The surface we are looking at belongs to an antibiotic biosynthesis monooxygenase from Tannerellaceae. Our binder, a nanobody, covers a helical stretch, the loop that follows and the start of a strand, where hydrophobic side chains sit beside acidic ones. Nothing here is measured: the structures are predicted, and every effect comes from comparing modelled interfaces.

Here is the target: MTSCNGNAQPAEQTETKEAPAPKKEKKTIVCRAVVKDGQQAAFTEVAHKLVEATRQEPGNVSYNLYQSPFDSTMFIFYEEYKDEAAFNAHANSEHFKAFSSAIPDMLAEELNIEQF

And here is the starting nanobody: QVQLQESGGGLVQAGGSLRLSCAASGRIFRVFPIGWFRQAPGKEREFVAAITRRNGETKYVDSVKGRFTISRDNSKNTVYLEMNSLKPEDTAVYYCGAIRFFYIGQYTDDDVAYWGQGTQVTVSS

Folding the sequences together gives this model.
Amino acid sequence: MTSCNGNAQPAEQTETKEAPAPKKEKKTIVCRAVVKDGQQAAFTEVAHKLVEATRQEPGNVSYNLYQSPFDSTMFIFYEEYKDEAAFNAHANSEHFKAFSSAIPDMLAEELNIEQF
Amino acid sequence: QVQLQESGGGLVQAGGSLRLSCAASGRIFRVFPIGWFRQAPGKEREFVAAITRRNGETKYVDSVKGRFTISRDNSKNTVYLEMNSLKPEDTAVYYCGAIRFFYIGQYTDDDVAYWGQGTQVTVSS
Repeated sequence: MTSCNGNAQPAEQTETKEAPAPKKEKKTIVCRAVVKDGQQAAFTEVAHKLVEATRQEPGNVSYNLYQSPFDSTMFIFYEEYKDEAAFNAHANSEHFKAFSSAIPDMLAEELNIEQF
Repeated sequence: QVQLQESGGGLVQAGGSLRLSCAASGRIFRVFPIGWFRQAPGKEREFVAAITRRNGETKYVDSVKGRFTISRDNSKNTVYLEMNSLKPEDTAVYYCGAIRFFYIGQYTDDDVAYWGQGTQVTVSS
């Protein structure tokens, strides 16, 4: 779950006498999914496989899926990667490709993907 | 029955304009970002532009920025590519595609779940 509009964050503006080298910055992704009513179990099954495989990536810091207690069709993935390169490796992984191929018929609307 | 259909291609002089349309089924239009790709003779198909449904966020390949505008009309389930200041190097078959996810990096054919049939754009000098 990482087909995000991840733009590289601008380097944080600090005033220094030496131009510092650009730093690798942790990449945080919040992906909100709304599934079709009746598809929650199927979605969760496929998503569980993605979560387990993503946590094995060397660049993944955390990868968690949450479901709303008030609307069971609503899910959030909260994802943290060491840097943008780690996020790009996830986006190109076999487990992400498998997930992205499986879920479109389960979704009620386009995923909402935010990068921080 | 779940299809993407391009229209609006044709022959135009350099400096001219064309508008391409991509009519999508309601399900495709609702679930997928829609993008345009093009394939010039003897070259690989390349990404041109894409737009999301949720907030209308757009991406463009650098070579078309400032000349091409992608937009969507939700009432017609249609995505448009307005192409201005056309150059001979824009000559290609243009394809619309339903993109699996809107993310960073370069889009390739592997990122597209459904393709249209393509429409020819020819820019003469």

We number sequentially along each chain, without an antibody scheme. Each trial changes the binder and is compared with the parent sequence, the best design so far.

## Trial 1: F101V and Y103Q

We begin in CDR3 with F101V and Y103Q. The binder's F101 rests against the target's F96, S100, I103 and L111, while Y103 has no steady partner. According to the model, the pair decreases binding, and no reliable pose emerges. Valine may be too small for that hydrophobic patch, but we cannot separate the two changes.

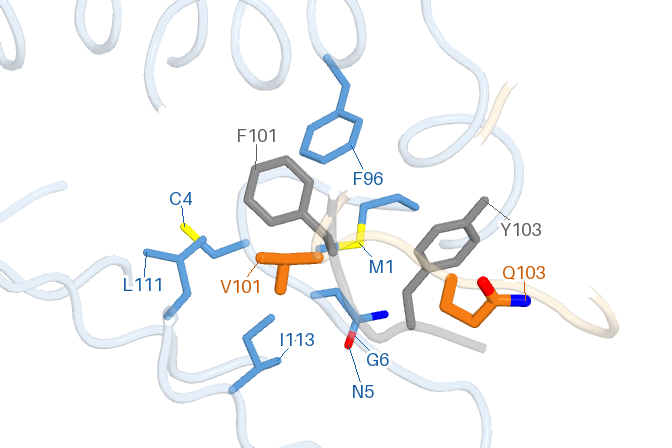
F101V and Y103Q near target F96, L111 and I113, with old side chains gray, new ones orange and target residues blue. Here and below, any dashes link polar atoms that lie close in one sampled model; the description keeps to bonds found in a majority of the models.

## Trial 2: F101I

Now F101I, on its own, replaces the ring on that same patch with a branched aliphatic side chain. The predicted verdict is weaker binding than the parent sequence. The model cannot place this variant with confidence, so in this loop, hydrophobic character alone seems insufficient.

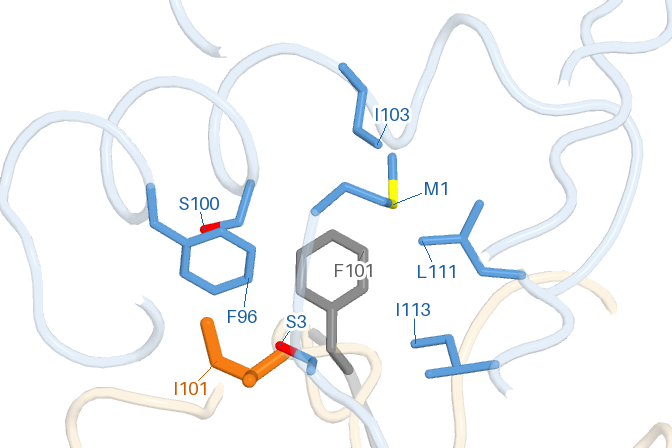
F101I laid onto the earlier pose, with target F96, S100, I103 and L111.

## Trial 3: I104S

The binder's I104, also in CDR3, only grazes target E84 and Q115. With I104S in place, the target is predicted to be engaged about as well as before. Serine brushes Q115 and the pose shifts: binder F101 loses target I103, and binder R30 comes near the like-charged target K36. The isoleucine appears dispensable, but with no gain we keep the parent sequence.

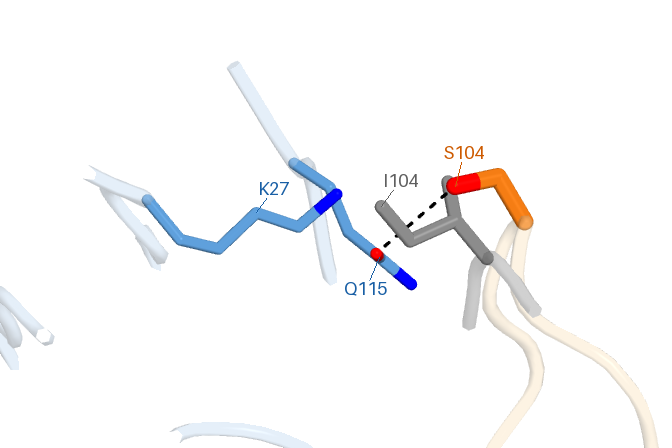
I104S with target K27 and Q115, the old binder laid onto the new pose.

## Trial 4: E57A and Y103D

Consider E57A in CDR2 together with Y103D in CDR3, where neither original residue holds a steady contact. The pair tends to worsen predicted binding and leaves no dependable pose. The contacts do not explain this, and either change could be responsible.

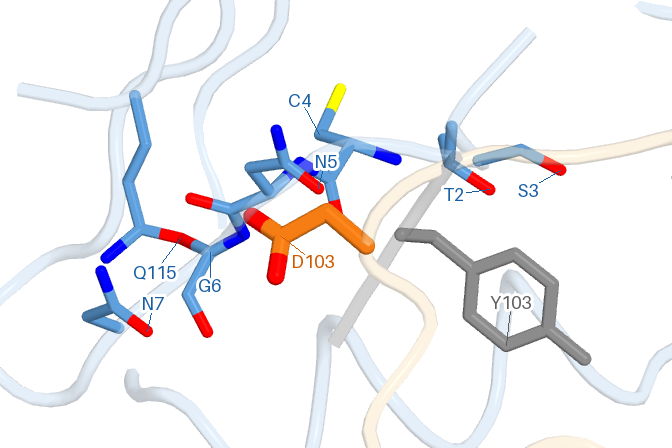
Y103D laid onto the earlier pose, with target residues T2 to N7 and Q115.

## Trial 5: E57P

We alter the binder by E57P, again replacing a glutamate with no regular partner on the target. The modelled grip loosens, and the pose is uncertain. Proline restricts the backbone and might distort CDR2, though the contacts offer no explanation.

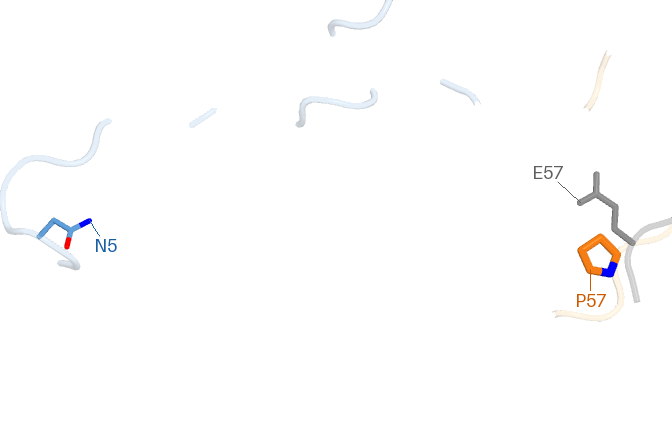
E57P with target N5.

## Trial 6: F101I and I104G

Next we combine F101I with I104G. Recall that F101 lies on target F96, S100, I103 and L111, and I104 skims E84 and Q115. According to the model, binding increases greatly, and this becomes the parent sequence.

I101 now packs against F96, F99, S100 and L111, while G104 has no steady contact. The binder's unchanged Y103 joins in, lying against A91 and F96 and making a backbone hydrogen bond to Q115. Since F101I alone did worse, glycine makes the difference in this background, perhaps by letting CDR3 bend into a better fit. We have not seen I104G by itself.

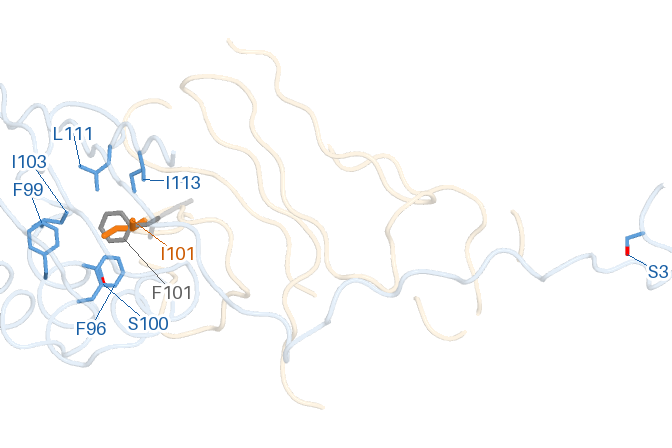
F101I with target F96, F99, S100 and L111.

## Trial 7: R54S

Over in CDR2, R54S shortens an arginine that packs against target N112 and hydrogen-bonds to it. The prediction is improved binding, so we carry S54 forward. Serine stays against N112 and gains hydrogen bonds to target E110, including one through the backbone. A small hydroxyl probably fits this spot better than a long arginine, even beside an acidic residue.

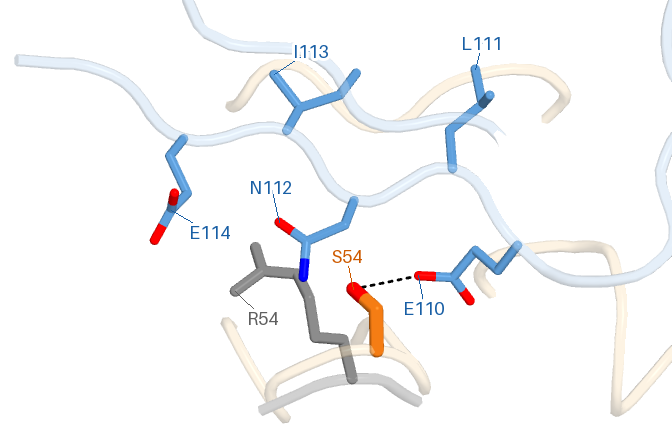
R54S with target E110, L111 and N112.

## Trial 8: S54E and Y103D

Here S54E replaces the serine bonded to target E110, and Y103D replaces the tyrosine that now lies on F87, A91 and F96 and bonds through the backbone to Q115. With both in place, the target is predicted to be engaged far worse, with no trustworthy pose. One acid may be repelled by E110 and the other may be ill suited to a hydrophobic patch, but we cannot divide the blame.

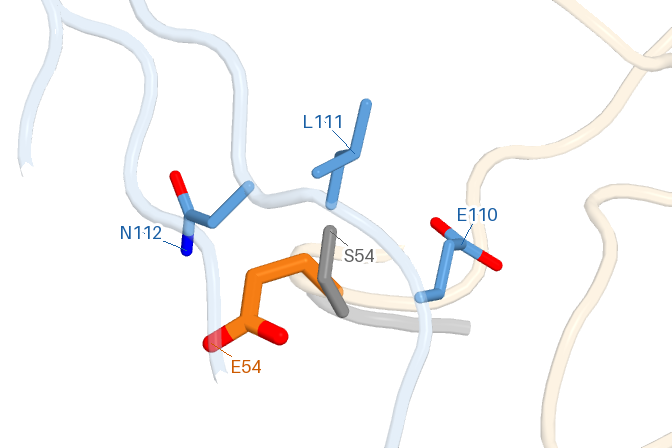
S54E laid onto the earlier pose, with target E110, L111 and N112.

## Trial 9: F32V

Consider F32V in CDR1, where the binder's phenylalanine sits against target P104. Predicted binding worsens sharply. Valine makes only glancing contact with P104 and E110, and although binder V31 picks up E109, the salt bridge from binder R27 to target D105 disappears. Aromatic rings pack well on proline, and valine probably lacks the reach to substitute.

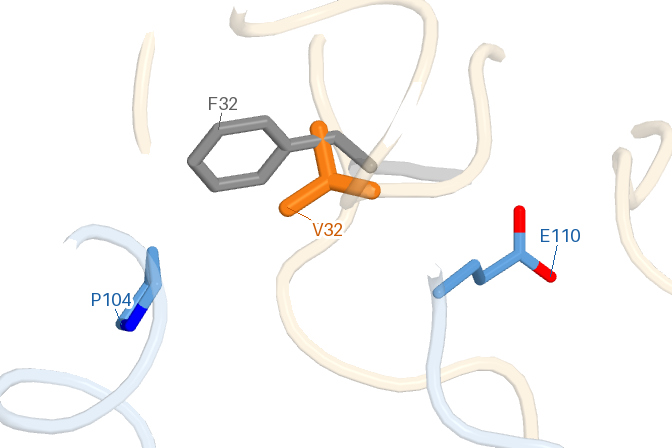
F32V with target P104 and E110.

## Trial 10: R30Y

Staying in CDR1, we make R30Y, at a residue whose backbone hydrogen-bonds to the backbone of target E110. The computed grip becomes much looser. Tyrosine lies against E109, but the backbone bond is gone. A bulky ring may pull the loop out of register, and losing a positive charge beside these glutamates could also cost something.

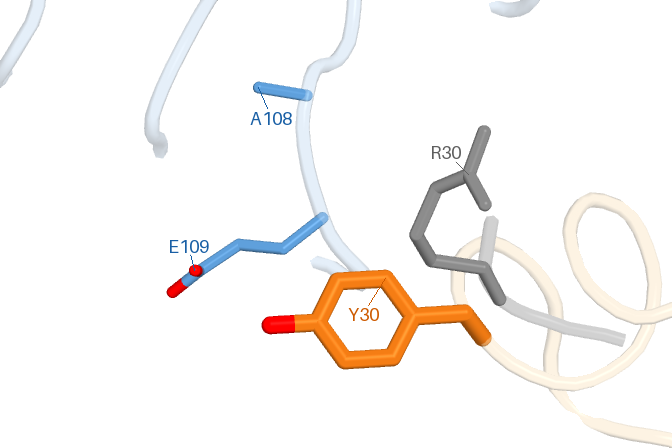
R30Y with target A108 and E109.

## Trial 11: V31M

Next door, V31M lengthens a side chain that nestles against target L107. According to the model, binding decreases greatly, and no convincing pose remains. Methionine is still hydrophobic, so the likely issue is shape: compact, branched valine may be all that fits.

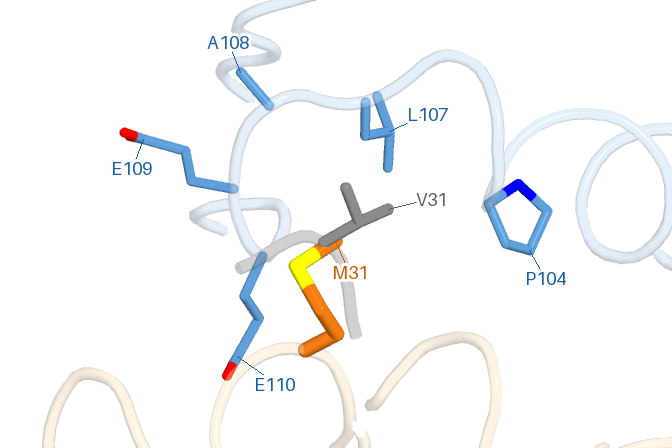
V31M with target P104 and L107 to E110.

## Trial 12: V31R and Y103L

Now V31R changes that same partner of L107, while Y103L removes the ring lying on target F87, A91 and F96. The predicted verdict is far weaker binding, again without a settled pose. Arginine may be too long and polar for L107, and leucine may cover less than tyrosine, but neither effect is isolated.

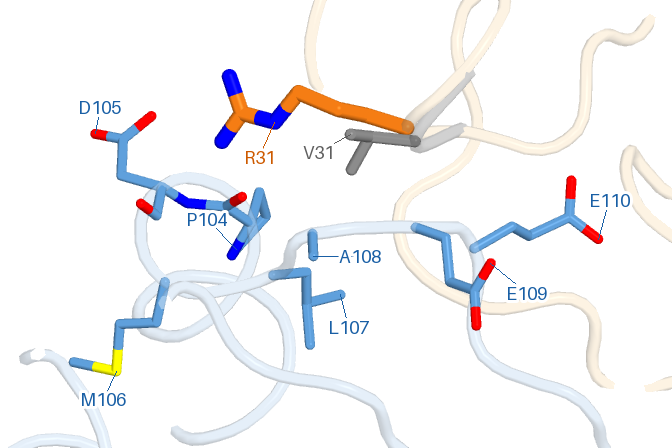
V31R laid onto the earlier pose, with target residues P104 to E110.

## Trial 13: I101L

Back in CDR3, I101L swaps in an isomer of the residue touching target F96, F99, S100 and L111. With leucine in place, the target is predicted to be engaged much less well. Only the contact with F96 survives. Since the size is the same, the position of the branch seems to matter.

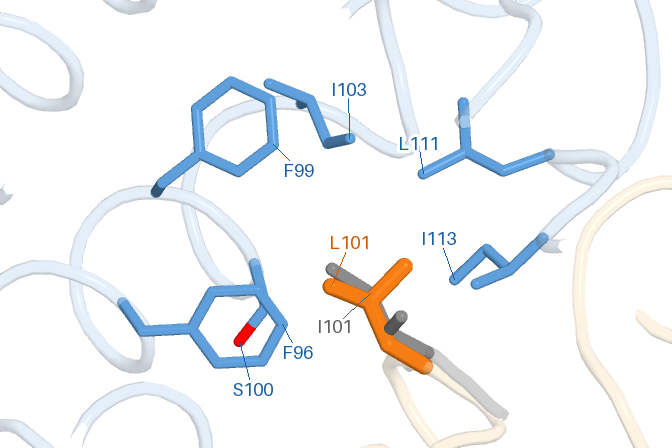
I101L with target F96, F99, S100 and L111.

## Trial 14: I101Y

Consider I101Y, which offers that same patch a ring with a hydroxyl in place of isoleucine. It worsens predicted binding by a wide margin, and the model finds no pose it trusts. The starting design accommodates phenylalanine here, so perhaps the hydroxyl is unwelcome, or the loop with G104 leaves less room.

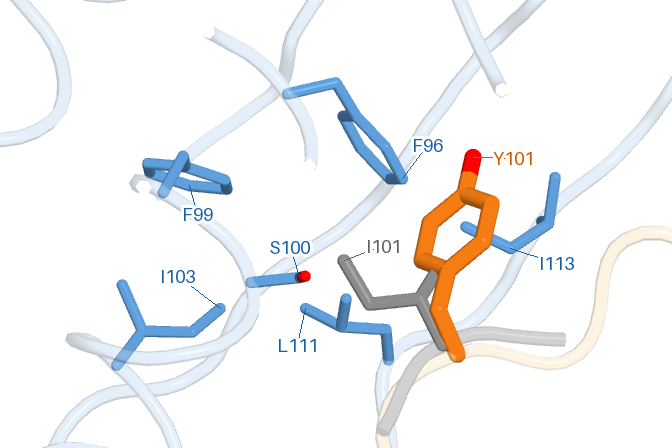
I101Y with target F96, F99, S100 and L111.

## Trial 15: R30K

We alter the binder by R30K, at the arginine whose backbone pairs with that of target E110. The modelled grip tightens, and we keep the change. Lysine preserves the backbone bond and also packs against E109. Tyrosine touched E109 too, so the gain plausibly comes from adding that contact with a slim, positive side chain that leaves the bond intact.

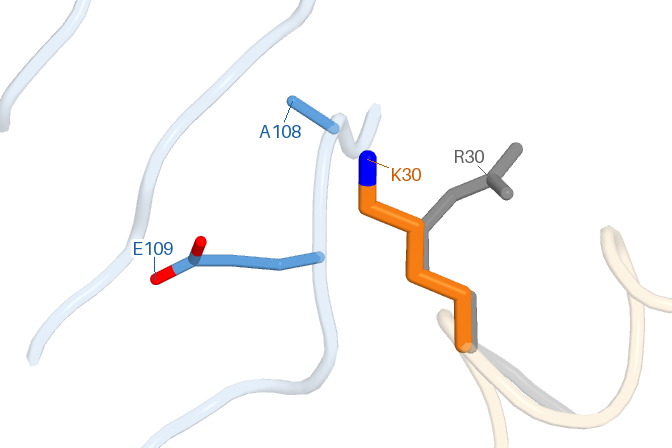
R30K with target A108 and E109.

## What this target wants

The best design carries R30K, R54S, F101I and I104G. It is predicted to bind far better than the start, with a confidently modelled interface.

Here is its sequence: QVQLQESGGGLVQAGGSLRLSCAASGRIFKVFPIGWFRQAPGKEREFVAAITRSNGETKYVDSVKGRFTISRDNSKNTVYLEMNSLKPEDTAVYYCGAIRIFYGGQYTDDDVAYWGQGTQVTVSS

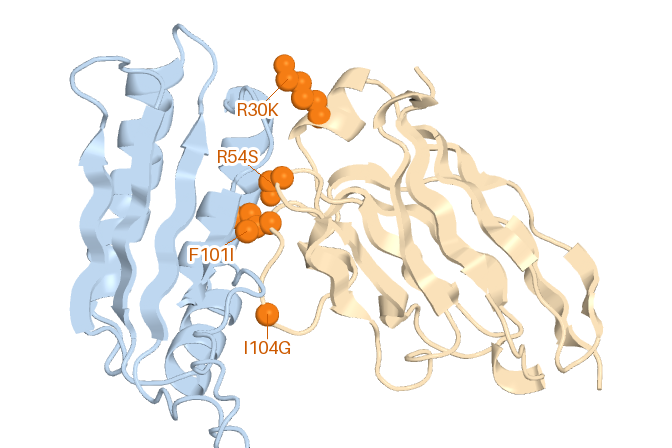
The final complex, target pale blue and binder pale orange, with side chains that differ from the start as orange spheres.

On the target's helical face, the predictions favor hydrophobic packing from CDR3: I101 against F96, F99, S100 and L111, and Y103 against F87, A91 and F96. Isoleucine is favored only in company with G104, which probably contributes flexibility. Every replacement of Y103 comes with another change, so the case for that ring rests mainly on its contacts.

Around the target's acidic loop, the predictions favor backbone pairing and a close fit. They prefer a slim, positive K30 beside E109 and E110, a compact V31 on L107, an aromatic F32 on P104, and a small, polar S54 bonding to E110. The binder's P33 and R53 also contact E110, and R100 rests on S100, though these go untested.

The predictions argue against tyrosine at binder position 30, longer side chains at 31, valine at 32, proline at 57, and leucine or tyrosine at 101. Acids at 54 and 103 look doubtful too, although we see them only in combinations.